# Side-chain changes in a minibinder against a Lactobacillus LytTR-type protein

The target is an HTH LytTR-type domain-containing protein from Lactobacillus, and the sequence used may represent a single domain of it.

Target sequence: MLVNQKIDPQAVDLSVTVNTPKIDKSSTTLQDNLSYFVNDQNLIGYQNGRQKVIALYDVISIHTQDKKVICETNQGNYRLKKRLYEIKSILPQRVFIQVSSSEIVNFSCIQEFALTRNGIYQIIFKNGHTTYSSRRYMQKIKKEFLS

The site spans the target's P92–V95 segment and a neighbouring surface that includes Y57, F107, Q111, K126 and F145. The binder, a helical protein of 72 residues, meets it mainly through helices 2, 3 and 5.

Starting binder: SEEEERIAKELIEIYKEHKKNPSLAFYLMLEHLHYNGITYKQAKKMVKKNPEFREVIKELAKDFKILKYFLQ

The two are predicted to dock like this:
């Protein structure tokens, strides 16, 4: 792959362009990764009126509660001011998986999935915390792993 | 493919570099799959084809039972 710079006297700001003979998965992934890198997108959380930049590695889950979006970490819970669907759009999809209509979890924090006696899927995190997934979302997750 | 073999070697190196912190290694390996556009299905095939990568996944599965799905 060639990486070059061009001087463009008409340019307003520094920009990155991906040149490809066709749009496919490889070129789309490269563009998404470059967008993440150059736009410096971070999760900004709020706790007790204070702002914190949250590293994605530290996120355990992001879920809705009473129309608020809560980001759970090992260091505490923080409110995010973006809607869940907006947060999902900026997260790396191979790292963060949606387990219900109201919750996205960090796959690297999951110890295991367990079907409970009530037919509800339990997600057990490495830190011992648990949450639940619907049967529908769990079937999607299994399909991705198995297909 | 040569690209998948290169990515498998890169994943192995990520694991080796972060061996003392399996959670961070796992996170960074998943992130690497994302940035290279590798699906979980492709990753499972890579595990089958690369014995060293398979051993890495076996070691991680001791801490993260969910990774046993990649060994099937």
């Amino acid at each position: 792959m060639l990486v070059n710079q061009k001087i463009d006297p008409q340019a307003v700001d520094l920009s990155v362009t991906v040149n490809t003979p066709k749009i496919d998965k490889s070129s789309t992934t490269l563009q998404d990764n470059l967008s993440y890198f150059v736009n410096d997108q971070n999760l900004i959380g709020y706790q007790n009126g204070r702002q914190k930049v949250i590293a994605l590695y530290d996120v355990i889950s992001i879920h809705t509660q009473d129309k608020k979006v809560i980001c759970e970490t090992n260091q505490g819970n923080y409110r995010l001011k973006k809607r869940l669907y907006e947060i999902k759009s900026i997260l790396p999809q191979r790292v963060f998986i949606q387990v219900s209509s109201s919750e996205i979890v960090n796959f690297s924090c999951i110890q295991e999935f367990a079907l409970t006696r009530n037919g509800i899927y339990q997600i057990i995190f490495k830190n011992g915390h648990t949450t639940y997934s619907s049967r529908r979302y769990m079937q999607k997750i299994k399909k991705e792993f198995l297909s | 493919s040569e690209e998948e073999e290169r990515i498998a070697k890169e994943l192995i190196e990520i694991y080796k570099e972060h061996k003392k912190n399996p959670s961070l290694a796992f996170y960074l390996m998943l992130e690497h799959l994302h940035y290279n556009g590798i699906t979980y299905k492709q990753a499972k095939k890579m595990v089958k084809k690369n014995p060293e990568f398979r051993e890495v996944i076996k070691e991680l599965a001791k801490d993260f039972k969910i990774l046993k799905y990649f060994l099937q």

All structures and binding effects described here are computed predictions, not measurements. Each variant is made from the running best, initially the starting binder, and compared with it. Changes always refer to binder residues.

## Helix 1 and the edge of helix 2

E10Q removes a charge from helix 1, where E10 has no stable contact with the target. Affinity is expected to stay about the same. Q10 is equally remote from the interface, which probably explains the indifference.

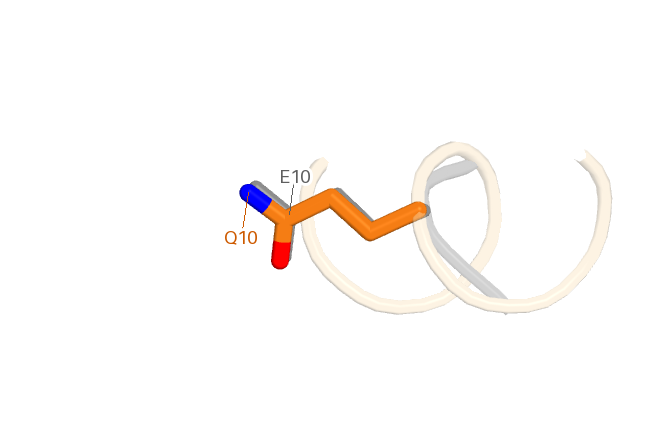
E10Q, with no target residue near enough to draw; close-ups show the old side chain in gray, the new one in orange and target residues in blue. These views use one predicted model apiece and draw its polar contacts as dashes; the text counts only contacts that most of the models share.

N21S/E31K alters a loop asparagine with no lasting target contact and a helix 2 glutamate that grazes target V95. The pair is expected to leave affinity essentially unchanged. S21 brushes target Y57 and K31 packs against target F37, while binder Y27 loses target F96 and binder D63 loses a backbone hydrogen bond to target Q111. Gains and losses may cancel.

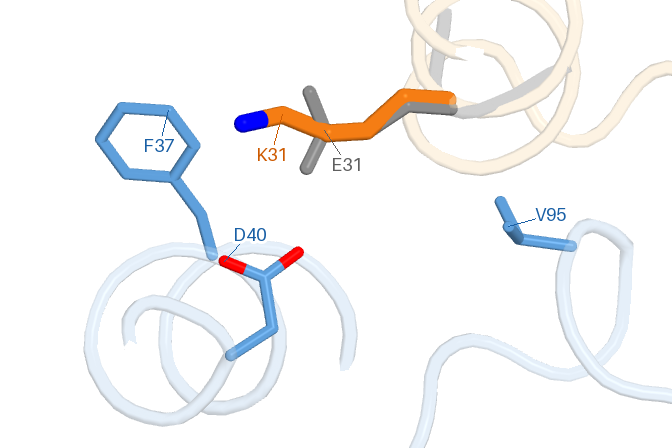
E31K with target F37, D40 and V95.

## Contacts from helices 2, 3 and 5

I66Y replaces a helix 5 isoleucine that packs against target F107 and F113 and shares a backbone hydrogen bond with target Q111. This change is expected to reduce affinity greatly. No reliable binding mode emerges, plausibly because a long, polar-tipped ring fits poorly where a compact aliphatic group meets two phenylalanines.

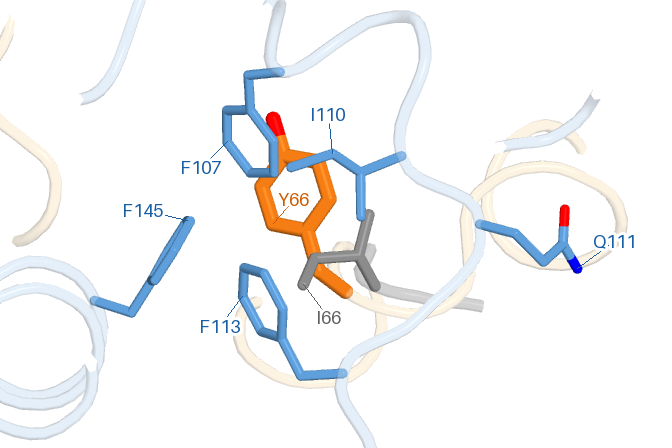
I66Y, overlaid on the earlier pose, with target F107, I110, Q111, F113 and F145.

S23A/H34V changes two helix 2 residues: S23 lightly contacts target S108 and K126, and H34 lies against target P92, Q93 and R94, hydrogen-bonding to the Q93 backbone. A large reduction in affinity is expected, and the binder cannot be placed with confidence. Valine lacks histidine's hydrogen-bonding groups and favors helices less, although a contribution from S23A cannot be excluded.

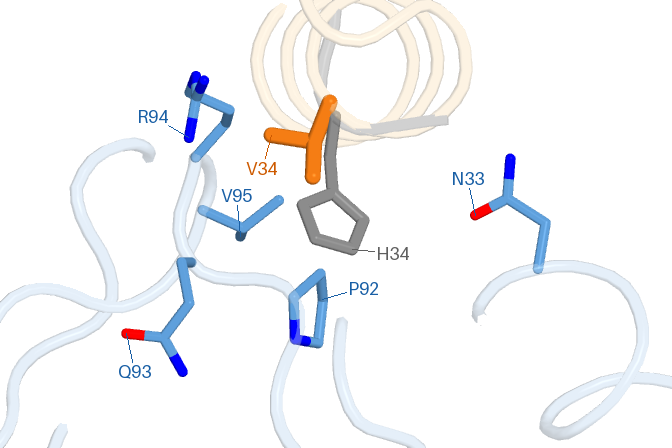
H34V, overlaid on the earlier pose, with target P92, Q93, R94 and V95.

S23N/Y40W combines the same serine position with a helix 3 tyrosine, which hydrogen-bonds to the target R94 backbone and packs against R94, F107, E144 and F145. The variant is expected to reduce affinity. N23 gains a hydrogen bond to target K126, while W40 keeps the packing but loses the bond to R94. The missing tyrosine hydroxyl is a plausible, though not isolated, cause.

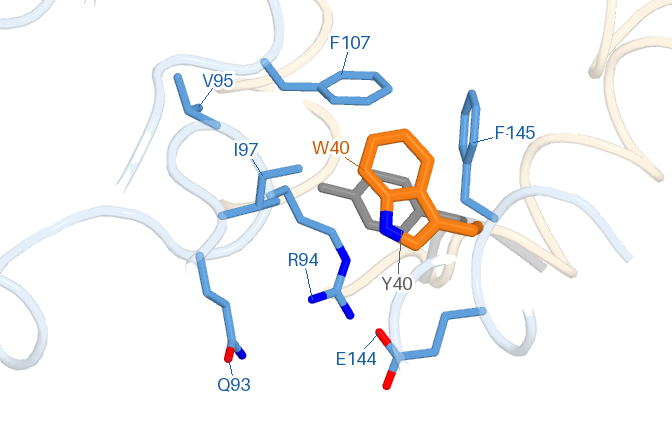
Y40W with target R94, F107, E144 and F145.

Y35T shortens a helix 2 side chain that has no persistent target partner. No appreciable effect on affinity is expected. T35 finds no partner either, suggesting that the ring contributes little in this design.

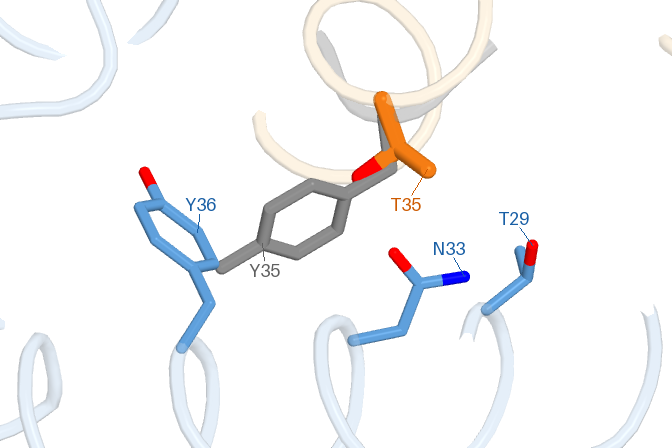
Y35T with target T29, N33 and Y36.

L24V/L30Y replaces two helix 2 leucines, L24 resting on target Y57 and L30 on target V95, F107 and S108. Together they are expected to reduce affinity sharply. The complex has no well-defined pose. Tyrosine may crowd the space at position 30, valine may fall short of Y57, or both.

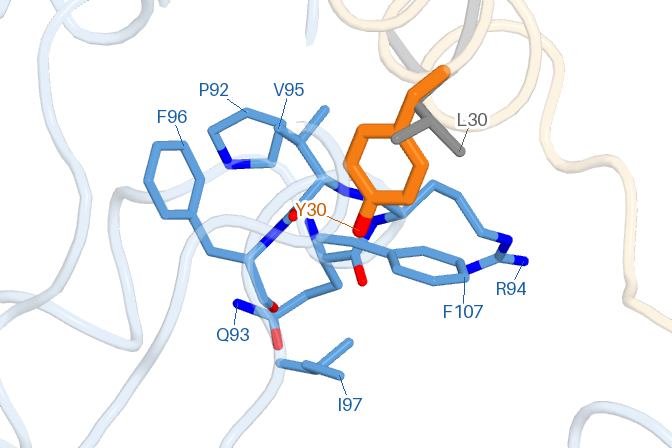
L30Y, overlaid on the earlier pose, with target R94, V95, F96 and F107.

## Helix 2 and the periphery

E10Q/E31M pairs the helix 1 change, away from the target, with replacement of the glutamate that skims target V95. This variant is expected to enhance affinity and becomes the running best. M31 packs against target P92 and V95, although binder H34 loses its bond to the target Q93 backbone. Because E10Q alone is neutral, methionine is the likely source of the gain. Its flexible, uncharged side chain appears to suit these nonpolar residues better than glutamate or lysine.

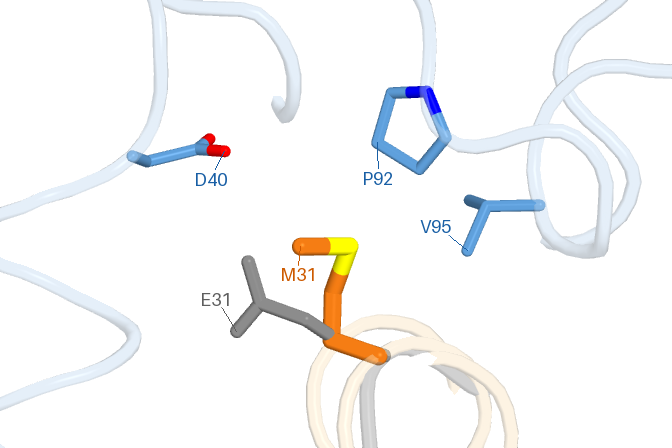
E31M with target D40, P92 and V95, the old binder overlaid on the new pose.

L28Q/Q72L exchanges a helix 2 leucine that just reaches target Y36 and a terminal glutamine with no regular target contact. Affinity is expected to fall. Neither new residue engages the target steadily, and binder L30 loses its packing on target V95. Helix 2 may sit less snugly, but the contacts do not show which change is responsible.

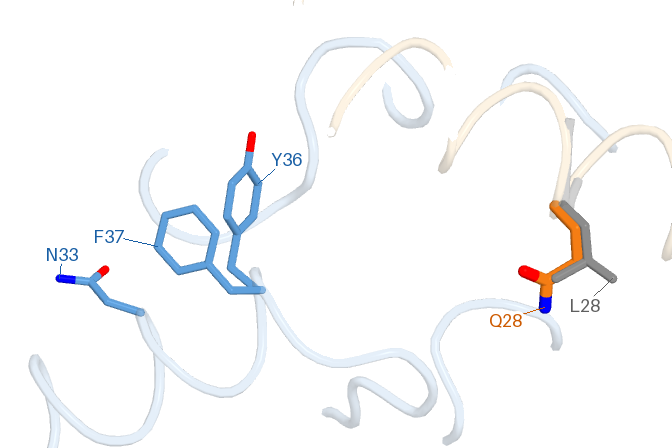
L28Q with target N33, Y36 and F37.

E13K reverses the charge of a helix 1 residue that makes no sustained contact with the target. The expected affinity is about the same. K13 also stays clear of the target, so charge here seems to matter little.

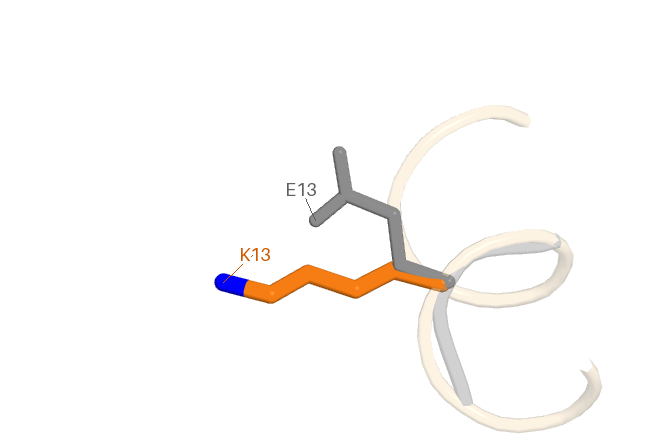
E13K, the old binder overlaid on the new pose, with no target residue near enough to draw.

Y27F/D63Y alters two polar contacts. In the running best, Y27 of helix 2 hydrogen-bonds to target D40 and packs against D40, L56, Y57, V95 and S108, while D63 of helix 4 forms a salt bridge and a backbone hydrogen bond with target K126. The combination is expected to reduce affinity. F27 retains most of the packing but loses D40, and Y63 only grazes target Q111 and K126. Loss of either the hydroxyl or the negative charge could account for the result.

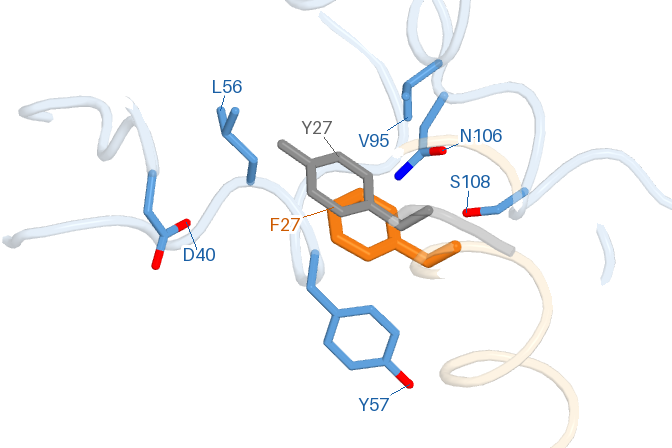
Y27F with target D40, L56, Y57, V95 and S108.

H32Y/G37Y places tyrosines at a helix 2 position without steady target contact and at a loop glycine that lightly touches target R94. Little change in affinity is expected. The pose shifts, yet Y32 gains no partner and Y37 still only brushes R94, so the added bulk apparently yields no useful packing.

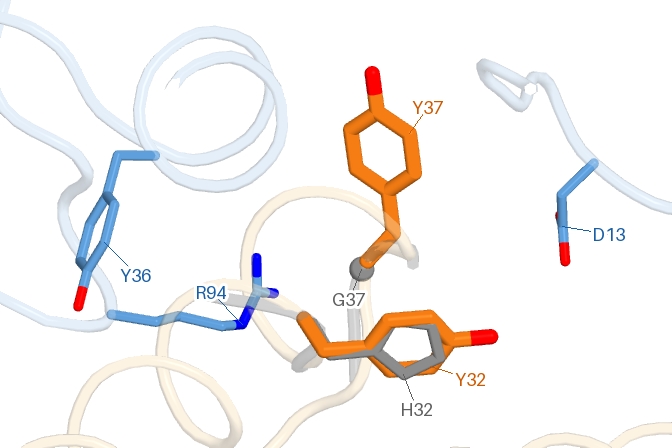
H32Y/G37Y with target D13, Y36 and R94.

## Around target R94, F107 and K126

H34E replaces the helix 2 histidine, which now packs against target P92 and R94 without a hydrogen bond. The change is expected to enhance affinity and is carried forward in the running best. E34 keeps that packing, hydrogen-bonds to the target Q93 and R94 backbone, and forms a salt bridge with R94. A carboxylate can both accept backbone hydrogen bonds and pair with arginine, which probably explains the gain. Binder L24, L28 and L33 also acquire packing against target D32, N39 and R94, respectively.

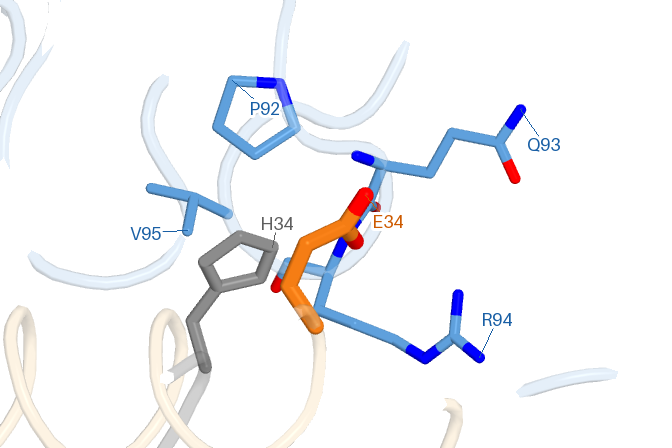
H34E with target P92, Q93, R94 and V95.

L30W/I66H changes two residues that share target F107. L30 also packs against target V95 and S108, and I66 against target I110, Q111 and F113, with a backbone bond to Q111. Affinity is expected to drop steeply. W30 retains only F107. H66 packs on F107 and I110 and hydrogen-bonds to their backbone, but loses Q111 and F113. Binder L33 also loses target R94, and binder Y35 loses a bond to the target N39 backbone. As with the tyrosine variants at these positions, rings seem to fit worse than branched aliphatic groups, though the two effects cannot be separated.

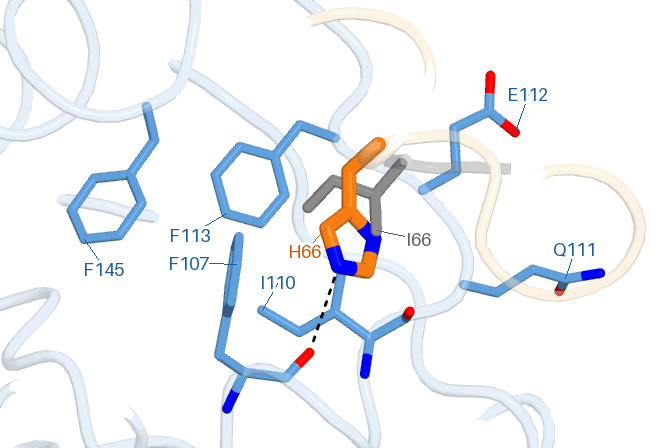
I66H with target F107, I110, Q111 and F113.

V56L/D63E lengthens two helix 4 side chains: V56 has no steady target contact, and D63 packs and forms a salt bridge with target K126. Affinity is expected to remain much as it was. Binder L56 stays off the target and E63 preserves both interactions, although binder L28 loses target N39. Either acid appears able to serve K126.

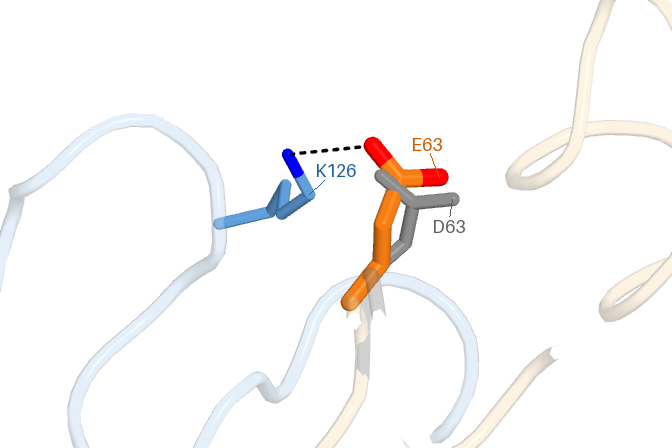
D63E with target K126.

I38Y/F70K replaces a loop isoleucine whose backbone hydrogen-bonds to target R94 and a helix 5 phenylalanine that packs on target F145. The pair is expected to reduce affinity substantially, and no dependable pose is obtained. Lysine would put a charge in place of an aromatic contact, and tyrosine might disturb the loop. Either could be the cause.

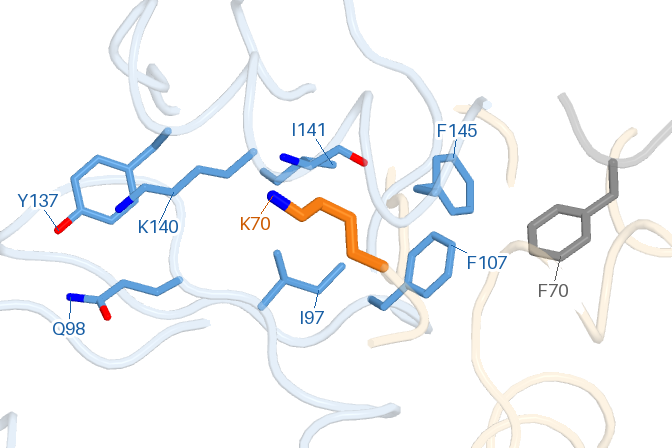
F70K, overlaid on the earlier pose, with target I97, F107, I141 and F145.

E34L/G37L alters the glutamate that engages target P92, Q93 and R94, along with the glycine whose backbone now bonds to R94. A large loss of affinity is expected. The binder's placement becomes uncertain. Like valine, leucine at position 34 can form neither side-chain hydrogen bonds nor a salt bridge. This seems the likelier cause, since position 37 tolerates tyrosine in an earlier background, but G37L may contribute.

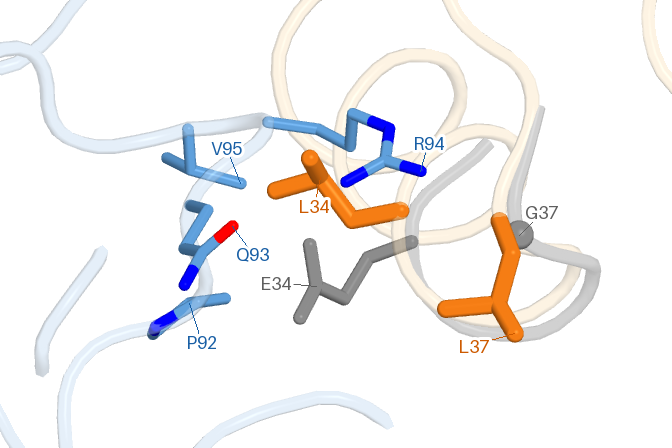
E34L/G37L, overlaid on the earlier pose, with target P92, Q93, R94 and V95.

## The complete interface

The best design overall carries E10Q/E31M/H34E. Its interface is confidently modelled, and it is expected to enhance affinity greatly over the starting binder.

Final binder: SEEEERIAKQLIEIYKEHKKNPSLAFYLMLMHLEYNGITYKQAKKMVKKNPEFREVIKELAKDFKILKYFLQ

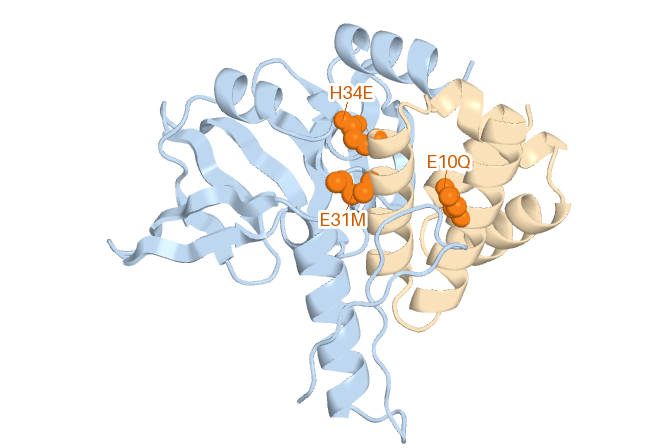
The final complex, with the target in pale blue, the binder in pale orange and side chains that differ from the start as orange spheres.

The predictions favor a binder that surrounds target R94 with polar partners: glutamate at position 34, tyrosine at 40, and backbone hydrogen bonds from 37 and 38. Beside these, methionine at 31 covers target P92 and V95. The nonpolar surface around target F107, F113 and F145 appears best served by leucine at 30, isoleucine at 66 and phenylalanine at 70. Tyrosine at 27 reaches target D40, an acid at 63 pairs with target K126, and leucines at 24 and 28 extend the helix 2 contact.

The predictions disfavor rings at binder positions 30 and 66, aliphatic residues at 34, lysine at 70, and loss of the hydroxyls at 27 and 40 or the charge at 63. Of these, only I66Y is tested alone, so the rest are inferences from paired changes. The changes tried singly at positions 10, 13 and 35 have little expected effect on affinity.